# Minibinder substitutions against a SWIM-type domain-containing protein

The target was a SWIM-type domain-containing protein from Desulfobacterales.

Target sequence: MTLSDNPFKELTWVDLMLWTNKRTVAAGKTFFQTKKVRQLAMTRTGGILAWVDAEEPFATRVEYNEGDLIAECTCQPLGNACIHAIAVIIEYIAHLKKQLDVPVAPPNDERFYLL

Starting binder sequence: SLRAVFKRERRKFFKKLKKLFGDKADEYEDFVAKAIDVVNGFFSEVDELVDSLEKLGLDNEESAKLLEKYIKSVTKEMLKKYAKEFKELIKKNQ

Structure prediction before any mutation:
Amino acid sequence: MTLSDNPFKELTWVDLMLWTNKRTVAAGKTFFQTKKVRQLAMTRTGGILAWVDAEEPFATRVEYNEGDLIAECTCQPLGNACIHAIAVIIEYIAHLKKQLDVPVAPPNDERFYLL
Amino acid sequence: SLRAVFKRERRKFFKKLKKLFGDKADEYEDFVAKAIDVVNGFFSEVDELVDSLEKLGLDNEESAKLLEKYIKSVTKEMLKKYAKEFKELIKKNQ
């Protein structure tokens, strides 16, 4: 995977604020800073997938298609995105900056069943 | 559809707004955050309008064209306003 072809690399705090709001972005950043995001993986469509440890472990998936962020989470958010989705995005961007590998989730990953 | 027009026009405006703030967004975080709050408030109101029109069975080509014109008109004025205010803010801090 080249970093130059990764649409998540171009996301900034302005993009996340526009997608959600200040409060949601701040909360997601806190989940990232307190290391609540686990088992980060890529989907075969170029998205990302993780567990986020809150009151229970939530399965969270984020896709980025043609400038549109699309999130799914077992927390069943009322809006289009939740604090867990923000945390997963920040975690993935942090992996990219550190040049850390992110494995591709196998098709039978249980998080796909839960979502 | 009304929902398609809403999403397309919102995306277009977000790109323009992000470009307006550019590299200086970090230096003027309070201004940028306040502007984003206003912008998201507007689109929240339009979101509710789209929901209402859909419930009334008014998701048709005529209403979609009117919605498009409305969003374009308001967002053009918001962009003009924020461009002026942001430029003035930057000059004050030089």

All structures and binding outcomes here were predicted by computer, and none was measured.

## Round 1

The binder took three substitutions, Arg11 to Asp, Leu17 to Gly and Asn40 to Tyr, and scored far below its parent, the starting design. No reliable binding pose emerged. In the parent, Arg11 on helix 1 had formed a salt bridge with target Asp68, Leu17 had grazed target Leu18, and Asn40 on helix 2 had hydrogen-bonded to the backbone of target Met17 and Thr20. Charge repulsion, a helix loosened by glycine and lost hydrogen bonds could each have contributed.

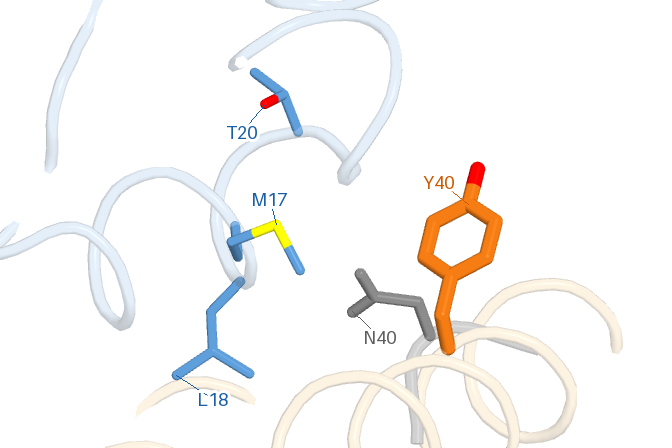
Binder Asn40 to Tyr, overlaid on the parent's pose, with the old side chain in gray, the new one in orange and target Met17, Leu18 and Thr20 in blue. Only one of the repeated predictions is pictured each time, with dashes for its possible hydrogen bonds; the text follows the consensus of the predictions, so the two can differ.

## Round 2

Predicted affinity fell when binder Phe14 to Ala was paired with Val32 to Leu. Phe14, on helix 1, had rested against target Leu18, which the short alanine hardly reached. On helix 2, Leu32 kept valine's contact with target Trp13, and Ala33 picked up one with target Lys22. Thinner packing at Leu18 was a plausible cause, though the two substitutions were not separated.

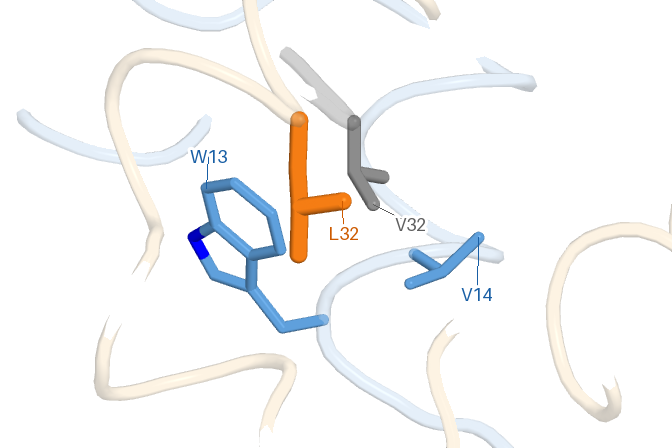
Binder Val32 to Leu beside target Trp13 and Val14.

## Round 3

Phe13 to Met, on the binder's first helix, was expected to hurt binding. Neither side chain touched the target consistently. Elsewhere, binder Asp30 gained a salt bridge with target Lys22, and binder Asn40 a hydrogen bond to the backbone of target Leu18, so the contacts did not explain the decline.

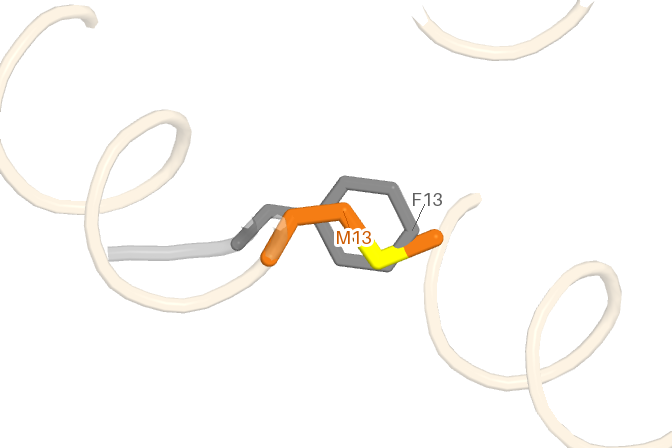
Binder Phe13 to Met, with no target residue close enough to show.

## Round 4

With Lys18 to Glu and Asn40 to Val, the design was expected to be a much weaker binder. It could not be placed on the target with confidence. Binder Lys18, on helix 1, had made a salt bridge with target Asp15 and a hydrogen bond to the backbone of target Glu10. Glutamate would probably repel that aspartate, while valine had no polar side chain to replace the hydrogen bonds of Asn40.

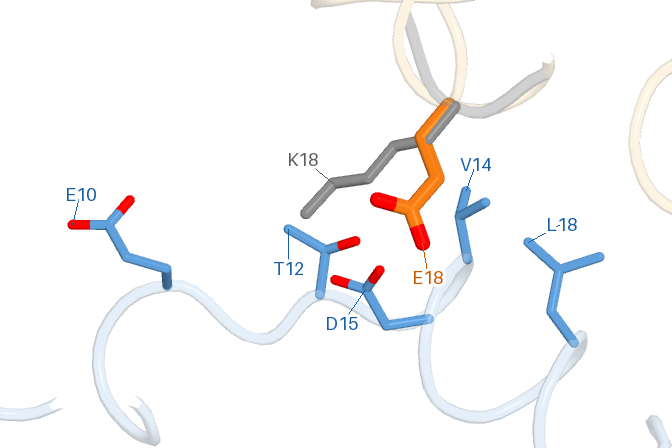
Binder Lys18 to Glu, overlaid on the parent's pose near target Glu10, Thr12 and Asp15.

## Round 5

Glu29 to Trp and Val39 to Leu, both on binder helix 2, scored far below the parent and left the pose uncertain. Glu29 had lain against target Trp13, and Val39 had only brushed target Leu18. Larger hydrophobic side chains might seem to suit such neighbors, but the extra bulk may have crowded the interface.

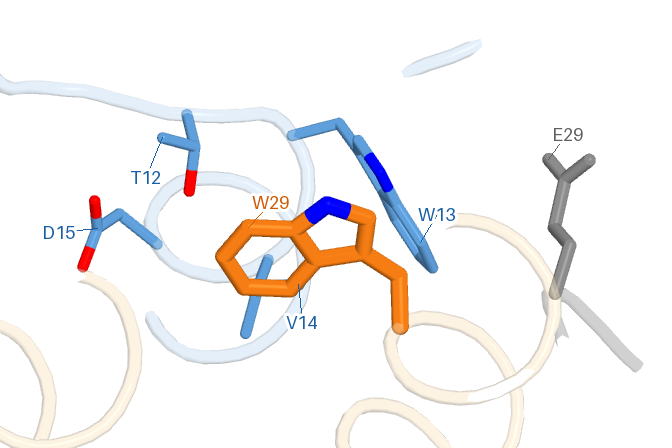
Binder Glu29 to Trp, overlaid on the parent's pose near target Trp13 and Val14.

## Round 6

Binder Phe14 to Met, made alone, caused a steep fall in predicted affinity. The phenylalanine ring had packed against target Leu18, whereas the methionine variant had no dependable pose. Both residues are hydrophobic, which suggested that hydrophobicity alone was not enough at this position.

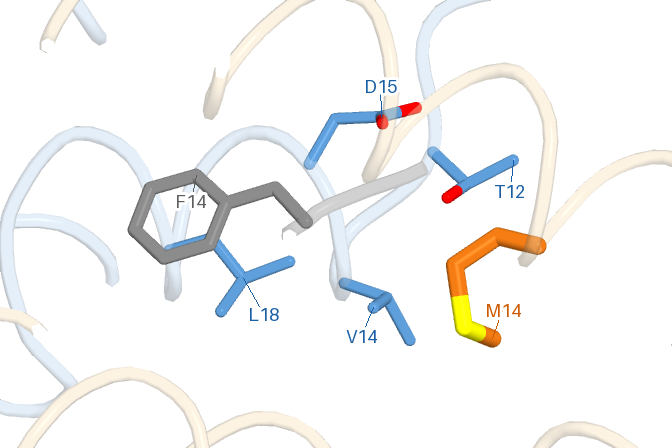
Binder Phe14 to Met, overlaid on the parent's pose near target Asp15 and Leu18.

## Round 7

Together, binder Arg11 to Tyr, Phe14 to Ile and Asn40 to Ala were expected to hurt binding badly. No convincing complex was predicted. The variant gave up the positive charge facing target Asp68, the ring against target Leu18 and the amide that bonded to the target backbone. Any of these losses could have mattered.

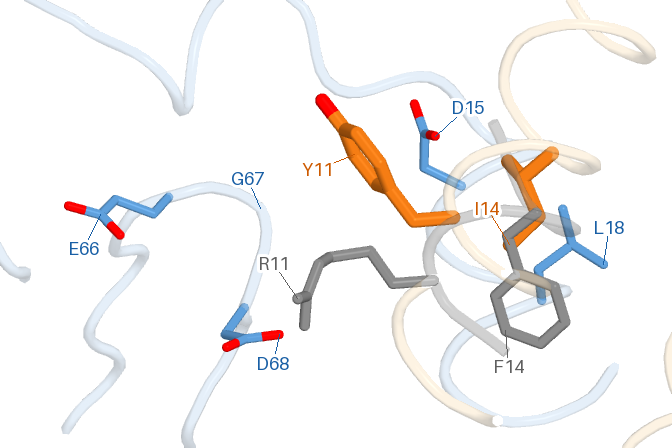
Binder Arg11 to Tyr and Phe14 to Ile, with target Leu18, Gly67 and Asp68.

## Round 8

A binder carrying Arg11 to Leu and Glu29 to Asn scored far below the parent, and its placement was unresolved. Arg11 had lain against target Gly67 while pairing with Asp68 next to it, a charge interaction that leucine could not supply. Asparagine, being shorter than glutamate, may also have offered less surface to target Trp13.

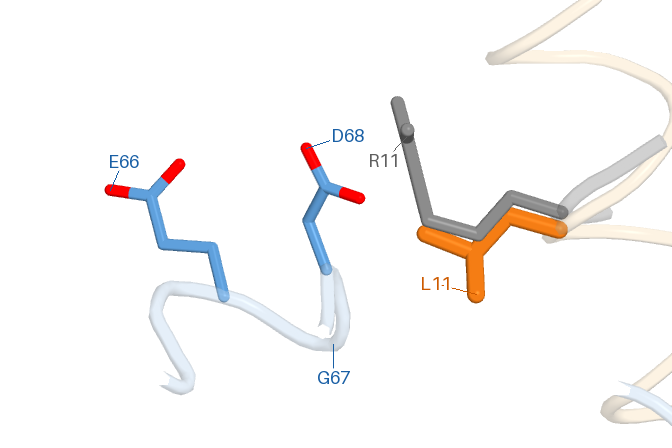
Binder Arg11 to Leu, with target Glu66, Gly67 and Asp68.

## Round 9

Binder Phe14 to Arg raised predicted affinity, and this variant became the parent. Like phenylalanine, arginine packed against target Leu18, but it also hydrogen-bonded to that residue's backbone. Binder Ile36 gained a contact with target Val14 as well. Arginine probably suited the site because its aliphatic stem could cover the leucine while its polar tip reached a backbone carbonyl near the end of the target helix.

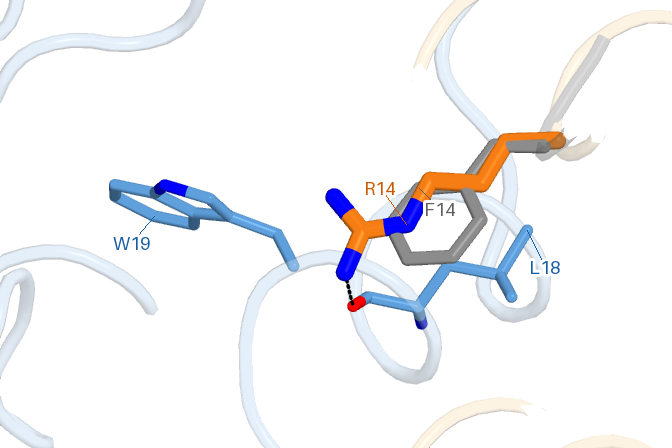
Binder Phe14 to Arg beside target Leu18 and Trp19.

## Round 10

Arg14 to Met and Lys76 to Glu were expected to make a much weaker binder than the new parent. The prediction gave no trustworthy pose. Methionine could not donate arginine's hydrogen bond to the backbone of target Leu18. Binder Lys76, on helix 3, had made no lasting target contact, so position 14 was the likelier cause, although an effect of the charge reversal was not excluded.

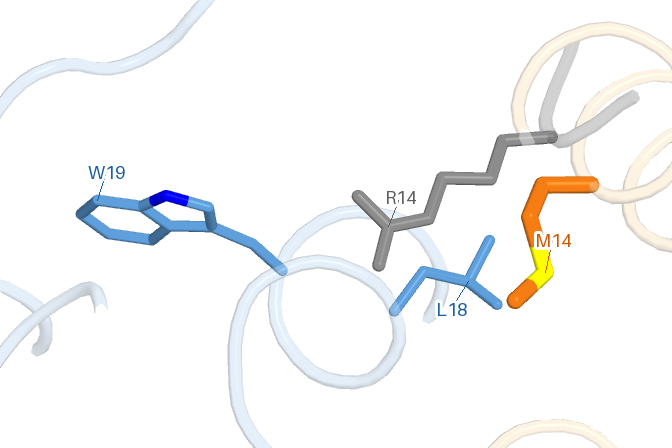
Binder Arg14 to Met, with target Leu18 and Trp19.

## Round 11

Binder Phe13 to Met was tried again, now alongside Arg14, and predicted affinity fell sharply. Phe13 had no persistent contact with the target, yet the variant lacked a well-defined pose. Taken with round 3, this hinted that the ring supported the binder's own structure, something the interface contacts could not establish.

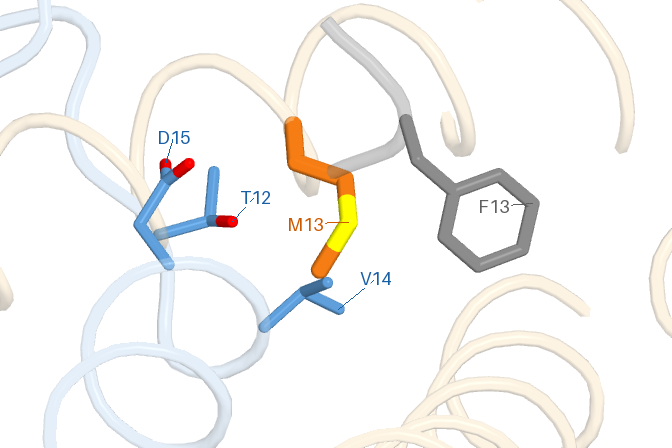
Binder Phe13 to Met, overlaid on the parent's pose, with target Thr12, Val14 and Asp15.

## Round 12

The combination of binder Arg14 to Met, Leu17 to Phe and Met78 to Leu scored far below the parent. Met14 still packed against target Leu18 but lost the hydrogen bond to its backbone. Phe17 made fuller contact with Leu18 than leucine had, and binder Arg10 gained a hydrogen bond to the same residue's backbone. Position 78, on helix 3, engaged the target neither before nor after. The loss of Arg14 probably outweighed the new contacts.

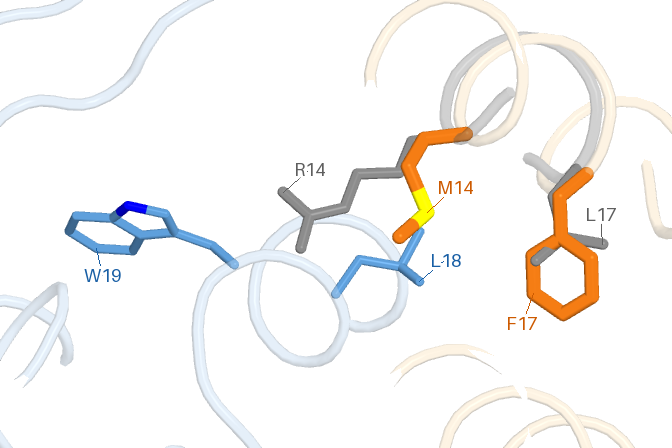
Binder Arg14 to Met and Leu17 to Phe beside target Leu18 and Trp19.

## Round 13

Binder Phe6 to Tyr and Lys19 to Ala left predicted affinity essentially unchanged, and the parent was retained. Neither helix 1 position held a regular contact with the target before or after substitution, which was consistent with the neutral result.

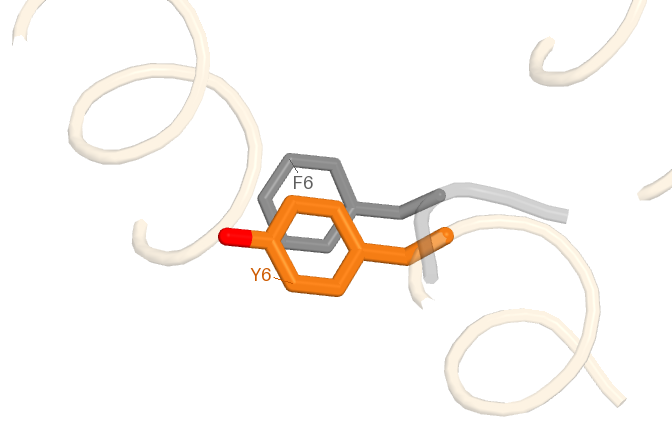
Binder Phe6 to Tyr, with no target residue near enough to draw.

## Round 14

On its own, binder Asn40 to Tyr was expected to hurt binding severely, and no credible pose was found. Asparagine's compact amide, which can both donate and accept hydrogen bonds, had engaged the backbone of target Met17 and Thr20. Tyrosine was probably too large to reproduce that geometry. This substitution might therefore have been enough to account for round 1.

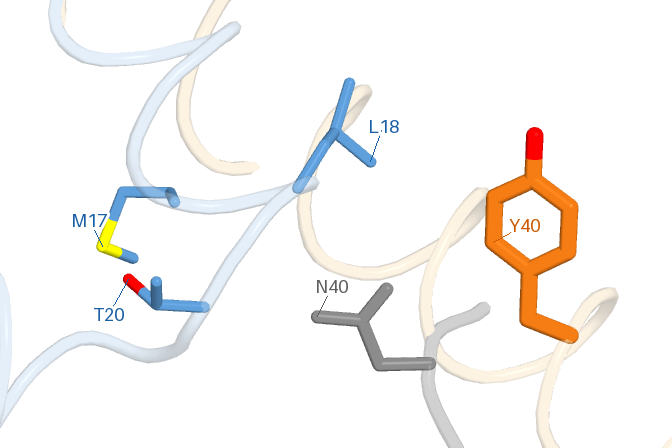
Binder Asn40 to Tyr, overlaid on the parent's pose near target Met17, Leu18 and Thr20.

## Round 15

With Glu29 to Phe and Ala33 to Glu on binder helix 2, predicted affinity fell a long way. The binder had no settled position on the target. Glu29 had leaned on target Trp13, and Ala33 had lightly touched target Met17. A rigid ring at the first site or a longer, charged side chain at the second may have kept the helix from seating.

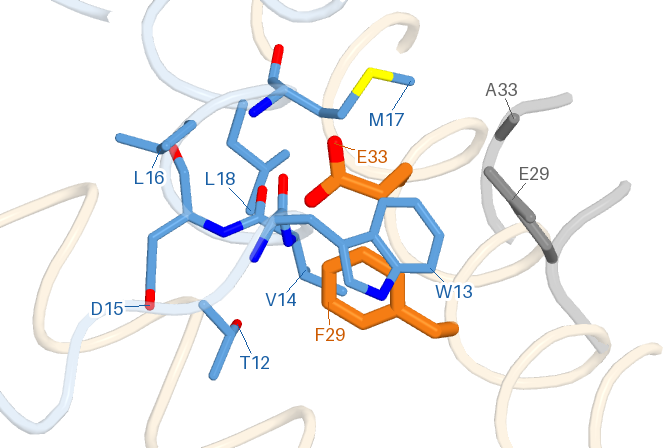
Binder Glu29 to Phe and Ala33 to Glu, overlaid on the parent's pose near target Trp13 and Met17.

## Round 16

Lys19 to Ala, Leu56 to Ala and Met78 to Leu were together expected to give a stronger binder, and all three were carried forward. They lay on binder helices 1, 2 and 3, respectively. None made sustained contact with the target in either design, so the contacts offered no explanation. An effect on the binder's fold was possible, but no single substitution could be credited.

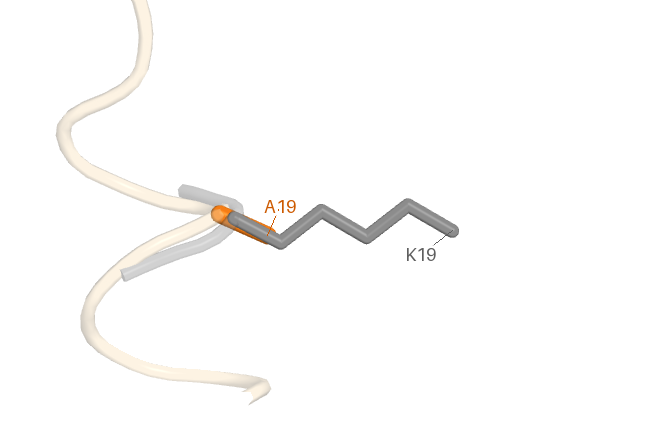
Binder Lys19 to Ala, with no target residue within drawing range.

## Round 17

Binder Arg14 to Met, this time as a single substitution, scored far below the parent. Methionine stayed against target Leu18 but made no hydrogen bond to its backbone, and binder Lys18 lost its bond to the backbone of target Glu10. Since the packing survived, arginine's advantage seemed to lie in its polar tip, which may also have steadied the neighboring turn of helix 1.

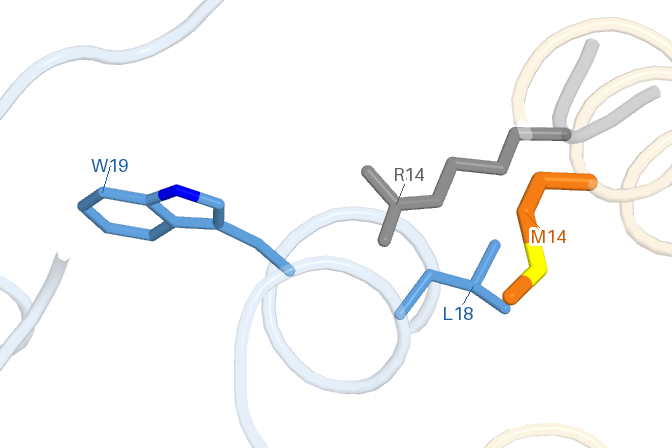
Binder Arg14 to Met next to target Leu18 and Trp19.

## Round 18

Lys7 to Arg and Leu17 to Phe, both on binder helix 1, were expected to help binding, and the pair joined the parent. Arg7 only skimmed target Asp68, as lysine had. Phe17 packed against target Leu18, which the smaller leucine had scarcely reached. Better burial of that hydrophobic side chain was the more apparent explanation, though neither substitution was tested alone.

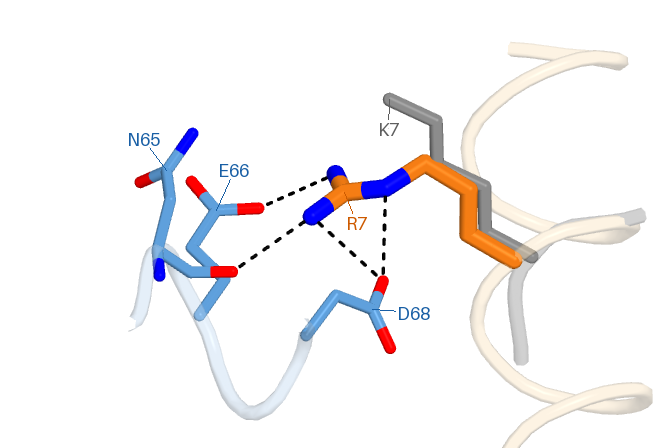
Binder Lys7 to Arg near target Asn65, Glu66 and Asp68.

## Round 19

Binder Glu29 to Phe produced a large fall in predicted affinity. The pose shifted, and the ring lay against target Met17 and Lys22 instead of Trp13. Binder Asp26, in the loop before helix 2, lost its hydrogen bond to target Trp13, and binder Ile36 lost contact with target Val14. As may have happened in rounds 5 and 15, an aromatic side chain here appeared to disrupt the fit around Trp13.

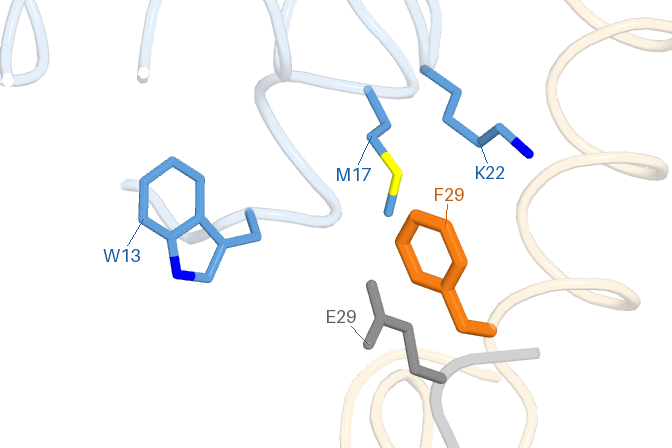
Binder Glu29 to Phe, with target Trp13, Met17 and Lys22.

## The resulting design

The best design came from round 18 and scored far above the starting binder. It carried Lys7 to Arg, Phe14 to Arg, Leu17 to Phe, Lys19 to Ala, Leu56 to Ala and Met78 to Leu, and its interface was predicted with confidence.

Final binder sequence: SLRAVFRRERRKFRKKFKALFGDKADEYEDFVAKAIDVVNGFFSEVDELVDSLEKAGLDNEESAKLLEKYIKSVTKELLKKYAKEFKELIKKNQ

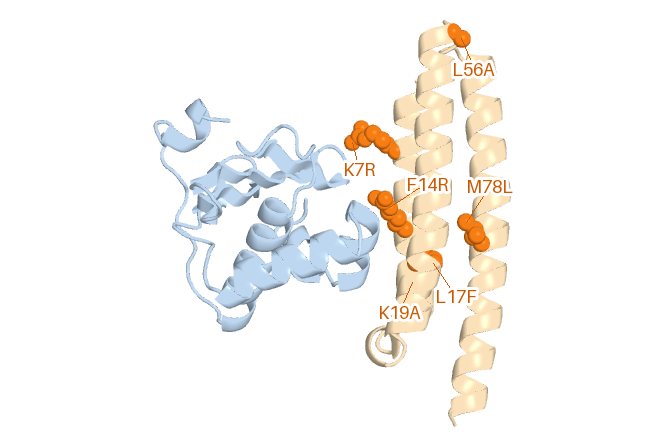
The final complex, with the target in pale blue, the binder in pale orange and side chains that differ from the start as orange spheres.

## What the target wanted from a binder

The predictions favored two binder helices covering the target's helical patch of Trp13, Val14, Met17 and Leu18, with polar anchors around it. On binder helix 1, the clearest preference was for arginine at position 14, which both packed against target Leu18 and bonded to its backbone. Binder Phe17 added hydrophobic cover there. Long, positive side chains appeared to suit the flanking positions. Binder Arg11 paired with target Asp68 and bonded to the backbone of target Glu66, while binder Lys18 paired with target Asp15 and bonded to the backbone of target Glu10. These two were only ever replaced alongside other substitutions, so their individual importance remained an inference.

From the loop into helix 2, the favored design met target Trp13 with a hydrogen bond from Asp26 and packing from Glu29 and Val32. The binder's aliphatic Ile36 covered target Val14, Met17 and Leu18, and the small amide of its Asn40 held the backbone of target Met17 and Thr20.

The predictions disfavored methionine at binder position 14, an aromatic ring at 29 and tyrosine at 40, along with every combination that removed the positive charge at 11 or 18. They also favored keeping binder Phe13 over methionine, even though it had no consistent contact with the target.